# Mutating a nanobody against an AprI/Inh family inhibitor

How can a binder grip a surface where small nonpolar side chains lie among flexible glutamines and charged groups? It must cover the nonpolar patches without leaving polar atoms cut off from both water and partners. This problem was posed by the strands and loops of the target, an AprI/Inh family metalloprotease inhibitor from an unclassified Pseudomonas.

Target sequence: MTPQTLSCRAAAWLLATLMMFYGAITMASSLLLADPSELVGHWQLQQAAQPGNSCALDLLQNAALGDGAECLSKWIGEAAVGWFPEPDGIAITGREGSRVIFFSRQKEGLYEARLKTDELIVLQRAR

Starting nanobody: EVQLVESGGGLVQAGGSLRLSCVASGINYDLDNAAWYRQPPGNERDWVATIIGDIIHYADSVKGRFTVSRDNAKNTLYLQMNSLEPEDTATYYCWDIDLNIWGQGTLVTVSS

The predicted pose of the binder on its target:
């Protein structure tokens, strides 16, 4: 009978329990860069402080913006012509390919950005 | 057909609290995208707060005092109003953004 074997087994159980906790936490927070095909489709833009101000926004397979690009361009005050996924968000690009606004991911299908006026706008997958 | 019904309004002293409810009726309808508005006596309807999915945004005049929450199991939107001031006196309306429908309103009166 060895009391030392009992102590080693108790320590192993505590470590295993902590690893299960950490593993679950890291798996829940592990996010990958979105595949463009997952973002292609129909979206809707809303101005949070004036929720009656909305536009469609289409993200096209060729990384162009479709319907709603002109509406978004008016809101941001410069041309919005393309998009691409980035970690934690979607970048909107202008005619020269630079980022003109960045939509931060809040969850799958829900993003937000701020205009230069500090107004909050929301990008949500269309229903 | 979906209808919105606000409740919880009433008379309260300044510094008090009220919780408003907006219940959406209708089979298989979720109140995901909504807003609270208020209309003070003799004035136009003012924006109070918006909820779009999990994103909540408040007017500056109510930020820190008012809280929006949603109970999906009850299909109900709440407006918790704390530290009420006489200027908060208004009829409060719930608005469904997707369907563009309004509730009937509930009156809140804040006395000194």

All structures and effects on binding were computed with a model, not measured. Numbering is sequential along each chain and follows no antibody scheme. A script made each mutant from the current lead, the best design up to that point. Mutated positions always belong to the binder, and the residues they touched to the target.

## D54Y and D98E

Asp54 in CDR2 formed a salt bridge with target Lys107, and Asp98 in CDR3 formed another with Arg127. The mutant was strongly disfavored by the calculation. Glu98 kept its bridge, whereas Tyr54 merely lay against Lys107, making the lost charge pair the likelier cause.

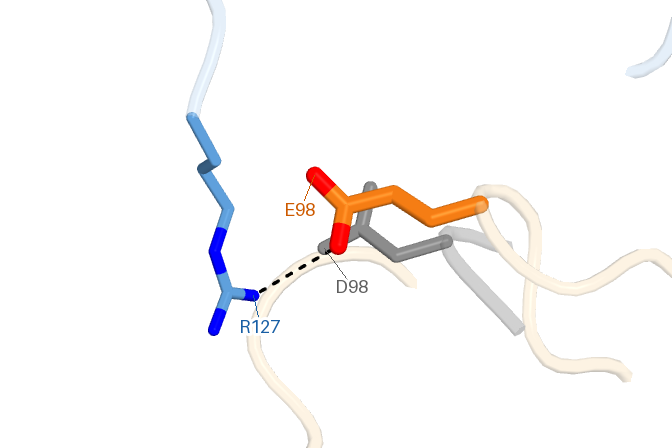
D98E beside target Arg127, with the old side chain gray, the new one orange and target residues blue. These views use one predicted model apiece and draw its polar contacts as dashes; the description keeps to bonds found in a majority of the models.

## D54N and I55G

Next to the Asp54 salt bridge, Ile55 rested on target Gln106, Leu110 and Val122. Replacing both was predicted to be highly deleterious. The model found no reliable binding arrangement. Asparagine lacks the charge and glycine has no side chain, so two adjacent anchors may have gone at once.

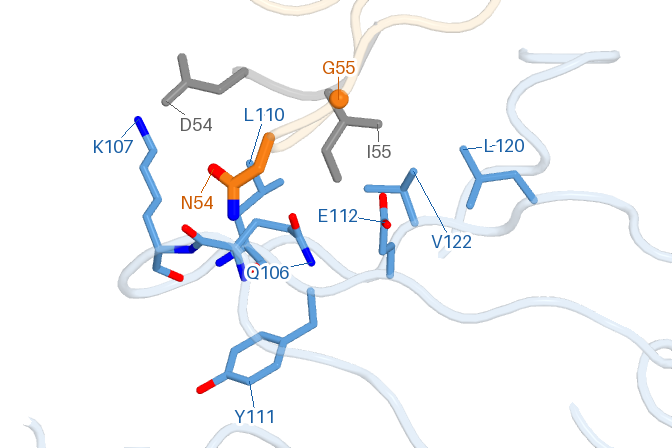
I55G and D54N overlaid on the earlier design's pose, near target Gln106, Lys107, Leu110 and Val122.

## D32Y and H57V

Asp32 in CDR1 paired with target Arg127, while His57 in CDR2 touched Ala48, Ala49 and Leu120. The calculation favored this mutant, which became the current lead. Tyr32 lay against Arg127, and Val57 retained only Ala48. An aromatic ring can suit arginine, and compact valine may suit the alanine loop, but neither mutation was tested alone.

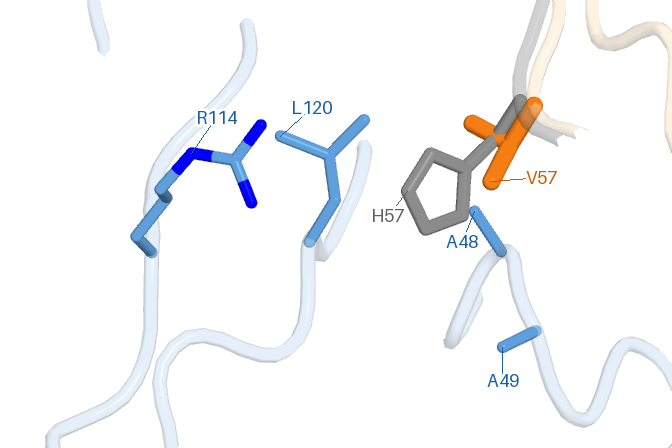
H57V with target Ala48, Ala49, Arg114 and Leu120.

## Y32H and I55P

In the current lead, Tyr32 contacted target Arg127, and Ile55 covered Gln106, Leu110, Glu112 and Val122. The mutations were strongly disfavored. His32 hydrogen-bonded to target Gln124 instead, and Pro55 reached only Leu120. Proline probably left the nonpolar patch uncovered and may also have constrained the CDR2 backbone.

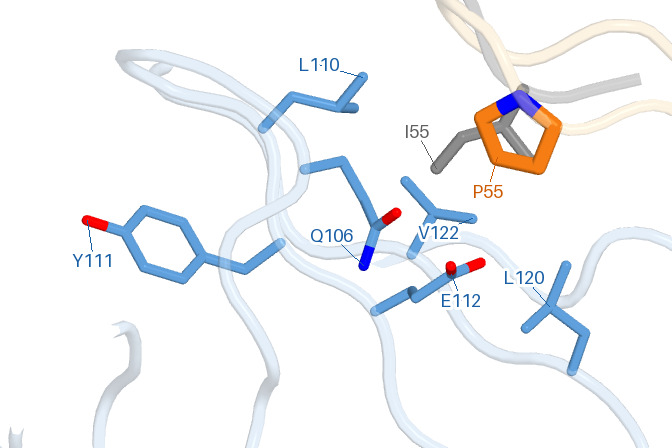
I55P near target Gln106, Leu110, Glu112, Leu120 and Val122.

## Y32K and V57L

Tyr32 leaned on target Arg127, and Val57 on Ala48. This pair was predicted to be severely deleterious. The binder could not be placed with confidence, so no new contacts were available to explain the result.

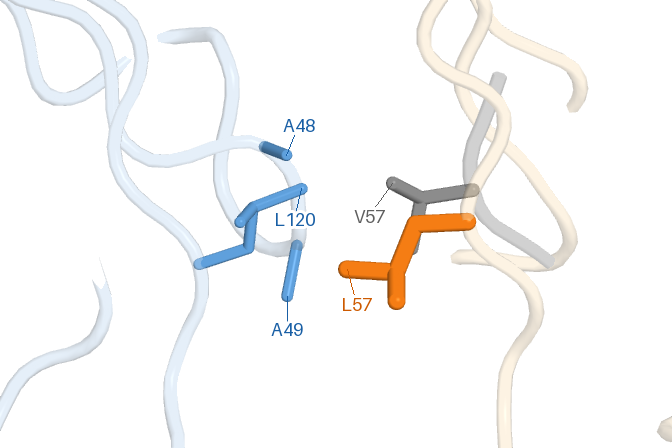
V57L beside target Ala48, Ala49 and Leu120.

## N33H and D54R

Asn33 in CDR1 hydrogen-bonded to target Gln124, and Asp54 paired with Lys107. The calculation strongly disfavored the mutant and gave no dependable pose. Arg54 would bring a positive charge toward the lysine, a plausible liability, although the bulkier His33 may have contributed.

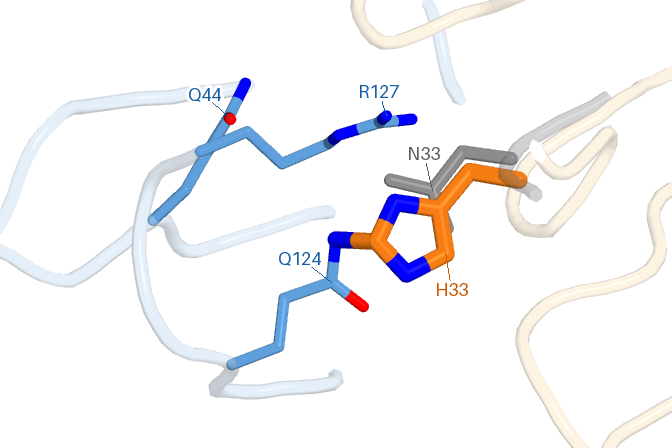
N33H with target Gln44, Gln124 and Arg127.

## I52V and I97A

Ile52 in CDR2 contacted target Gln46 and Val122, while Ile97 in CDR3 sat against Pro51. Shortening both was predicted to be highly deleterious. Val52 kept only Val122, and Ala97 left Pro51 and just grazed Gln46. Nonpolar packing works at short range, so the missing carbons probably loosened the fit.

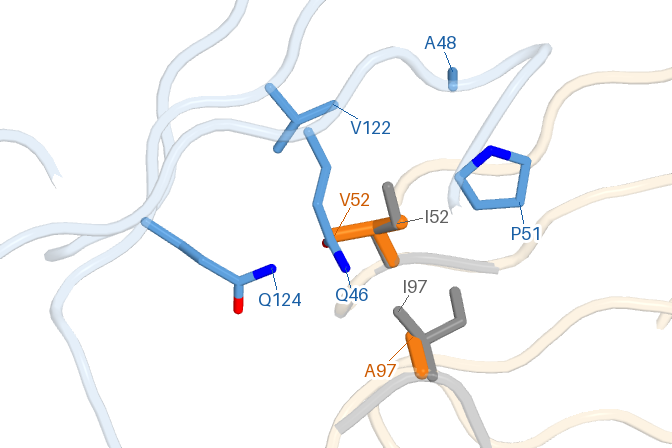
I52V and I97A near target Gln46, Pro51 and Val122.

## D30E and T50L

Asp30 in CDR1 made a salt bridge to target Arg127. Thr50 in CDR2 touched Pro51 and hydrogen-bonded to the backbone of Ala48. The mutant was heavily disfavored, and its placement was uncertain. Glutamate preserves the charge, but leucine lacks threonine's hydroxyl, which made position 50 the more plausible culprit.

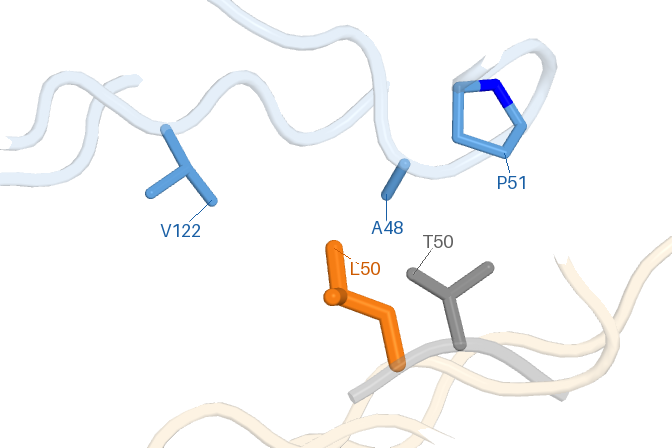
T50L with target Ala48, Pro51 and Val122.

## I52V and D98N

Ile52 spanned target Gln46 and Val122, and Asp98 paired with Arg127. These mutations were predicted to be deleterious. Val52 again lost Gln46, while Asn98 hydrogen-bonded to target Gln44 and had no salt bridge. The neutral amide apparently could not make up for those losses.

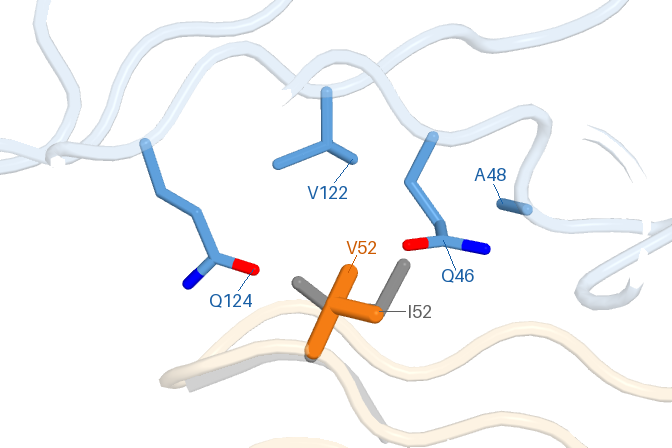
I52V among target Gln46, Ala48, Val122 and Gln124.

## Y32T and I52M

Tyr32 lay on target Arg127, and Ile52 on Gln46 and Val122. The calculation disfavored the mutant. Thr32 made no lasting contact, although Met52 kept both partners and added target Pro51. Losing the ring, or having to order a flexible methionine, may have outweighed that gain.

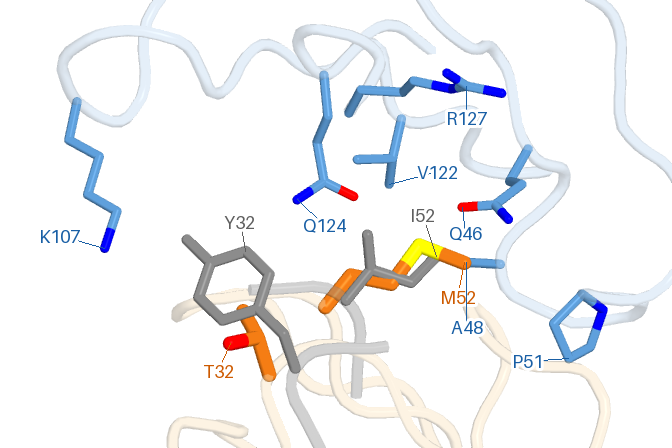
I52M and Y32T with target Gln46, Pro51, Val122 and Arg127.

## D54G and W95L

Asp54 bridged to target Lys107, while Trp95 in CDR3 covered Pro51 and Gly52. The predicted effect was deleterious. Gly54 only brushed target Leu110, and Leu95 had no stable partner. Glycine removed the charge, and leucine was probably too small to replace the broad indole ring.

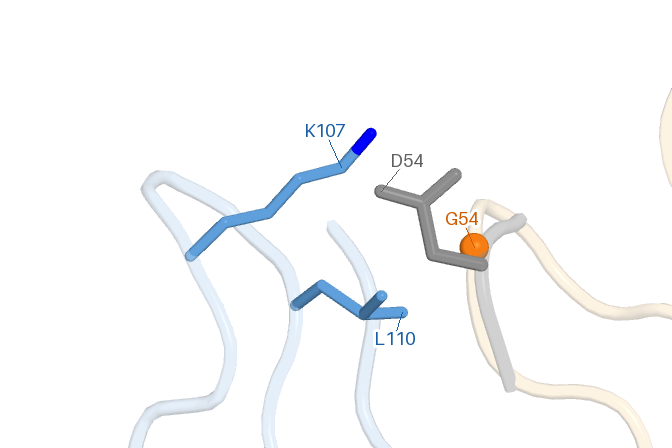
D54G beside target Lys107 and Leu110.

## Y32E and I97A

Tyr32 touched target Arg127, and Ile97 touched Pro51. This combination was disfavored. Glu32 stayed against Arg127 without forming a salt bridge, and Ala97 scarcely reached Gln46. Opposite charges did not guarantee an ion pair, and the lost proline contact likely carried a cost.

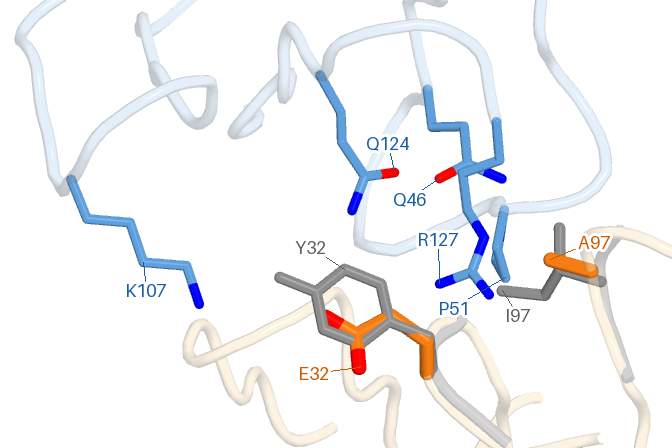
Y32E and I97A near target Gln46, Pro51 and Arg127.

## D54N and V57I

Asp54 held target Lys107 in a salt bridge, and Val57 rested on Ala48. Changing them was predicted to be deleterious. Ile57 added target Ala49, but Asn54 only skimmed Gln106, Lys107 and Leu110. Since asparagine is nearly the same shape as aspartate, the missing charge was a likely explanation.

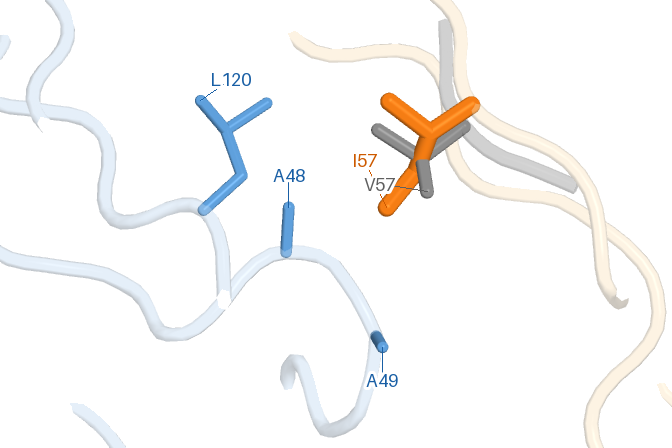
V57I with target Ala48, Ala49 and Leu120.

## Y32K and I97A

The contacts at stake were again Tyr32 with target Arg127 and Ile97 with Pro51. The calculation strongly disfavored this mutant. The binder shifted, Lys32 grazed Gln124 and Arg127, Ala97 grazed Gln46, and binder Ile55 lost target Gln106. With Ala97 common to both mutants, lysine fared worse than glutamate at position 32, perhaps because it sat less well against Arg127.

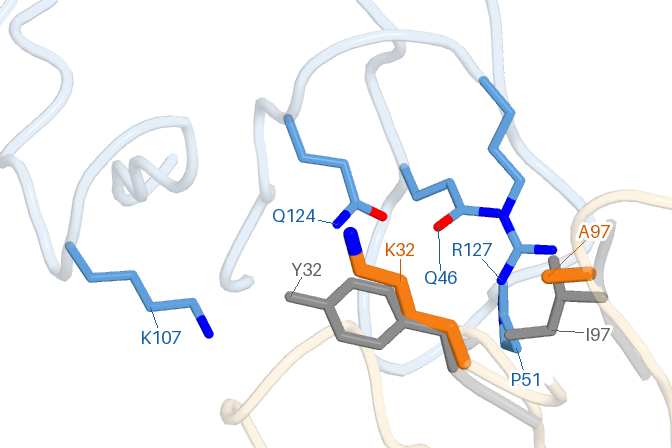
Y32K and I97A with target Gln46, Pro51, Gln124 and Arg127.

## T50Y and I97L

Thr50 and Ile97 both touched target Pro51, and the threonine also bonded to the Ala48 backbone. The mutant was predicted to be highly deleterious, and no trustworthy pose emerged. Like leucine earlier, tyrosine may have been too large for position 50, though the altered branching at 97 could also have mattered.

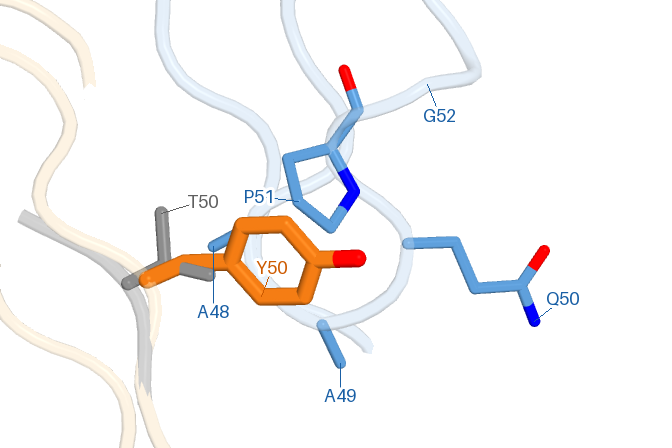
T50Y overlaid on the earlier design's pose, beside target Ala48 through Gly52.

## Y32H and V57L

Tyr32 met target Arg127, and Val57 met Ala48. The pair was strongly disfavored. His32 kept Arg127 and Leu57 added Ala49 and Leu120, but the binder's framework Trp47 lost target Pro51. The larger leucine may have gained its contacts at the expense of neighboring packing.

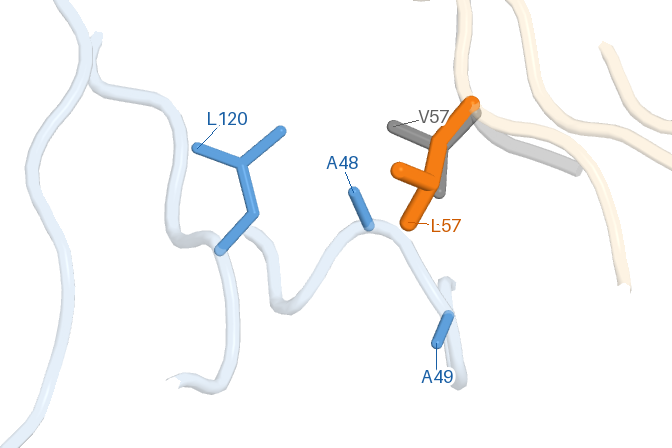
V57L near target Ala48, Ala49 and Leu120.

## Y32F and D98E

Tyr32 and Asp98 shared target Arg127, through packing and a salt bridge respectively. These conservative mutations were predicted to be deleterious. Glu98 preserved the bridge, but Phe32 made no persistent contact. The tyrosine hydroxyl may have helped position the ring, although a cost from the longer acid could not be excluded.

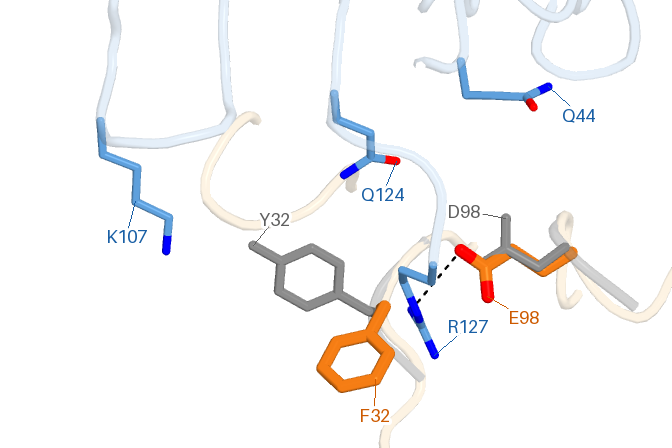
D98E and Y32F with target Gln44, Lys107, Gln124 and Arg127.

## N33T and I55F

Asn33 bonded to target Gln124, and Ile55 covered Gln106, Leu110, Glu112 and Val122. The calculation heavily disfavored the mutant. Thr33 kept the hydrogen bond, while Phe55 traded Gln106 and Leu110 for Leu120. Binder Asp98 also lost its bridge to Arg127, suggesting that a local misfit had spread across the interface.

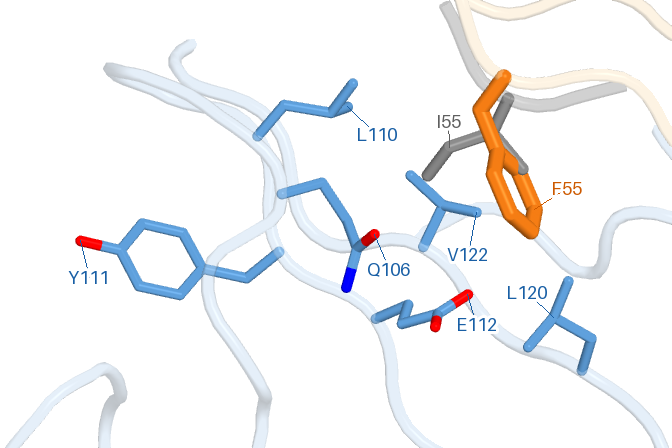
I55F among target Gln106, Leu110, Glu112, Leu120 and Val122.

## Y32R and G53S

Tyr32 lay against target Arg127, while Gly53 in CDR2 made only glancing contact with Gln124. The mutations were predicted to be beneficial, and this mutant became the current lead. Ser53 hydrogen-bonded to target Lys107 and touched Leu110. Arg32 stayed against Arg127 despite their like charges. That target arginine also gained packing from binder Tyr29 and a backbone hydrogen bond from binder Asp30. These additions may have outweighed the repulsion, and flat guanidinium groups can stack in a way that lysine's amine cannot. Neither mutation could be credited alone.

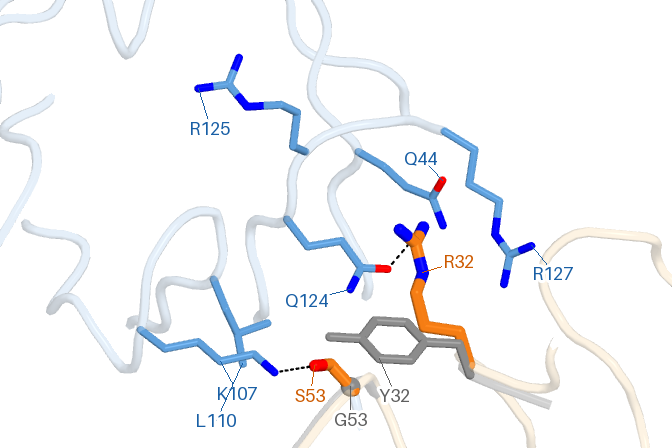
Y32R and G53S with target Lys107, Leu110, Gln124 and Arg127.

## The final design and what the target wants

The best design overall carried D32R, G53S and H57V relative to the start. The calculation favored it by a wide margin over the starting nanobody and modelled its interface with confidence.

Final sequence: EVQLVESGGGLVQAGGSLRLSCVASGINYDLRNAAWYRQPPGNERDWVATIISDIIVYADSVKGRFTVSRDNAKNTLYLQMNSLEPEDTATYYCWDIDLNIWGQGTLVTVSS

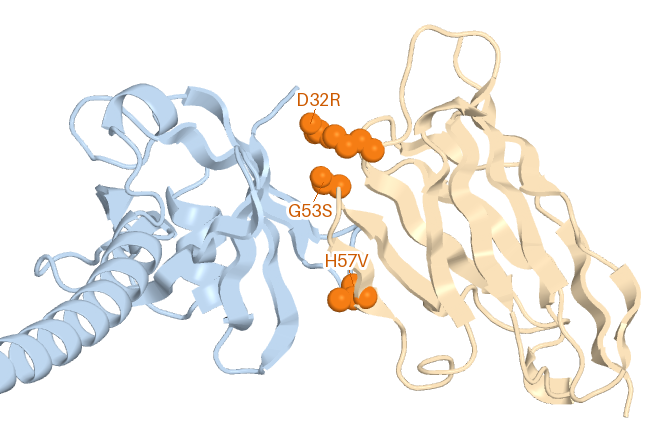
The whole final complex, with the target pale blue, the binder pale orange and side chains that differ from the start as orange spheres.

The predictions favored acids at binder positions 54 and 98, facing target Lys107 and Arg127. They also favored small hydrogen-bonding side chains: Asn33 for target Gln124, Thr50 for the Ala48 backbone and Ser53 for Lys107. Nonpolar packing came from binder Ile52 and Ile55 around target Val122, and from binder Tyr37, Trp47, Trp95 and Ile97 around target Pro51. Compact valine suited position 57, while position 32 did best with a flat group against Arg127, either tyrosine or, alongside Ser53, arginine.

Because mutations came in pairs, preferences at single positions remained inferences. Within that limit, the predictions argued against removing either acid, enlarging Thr50 or Val57, reshaping Ile55, or shrinking Ile52, Trp95 or Ile97.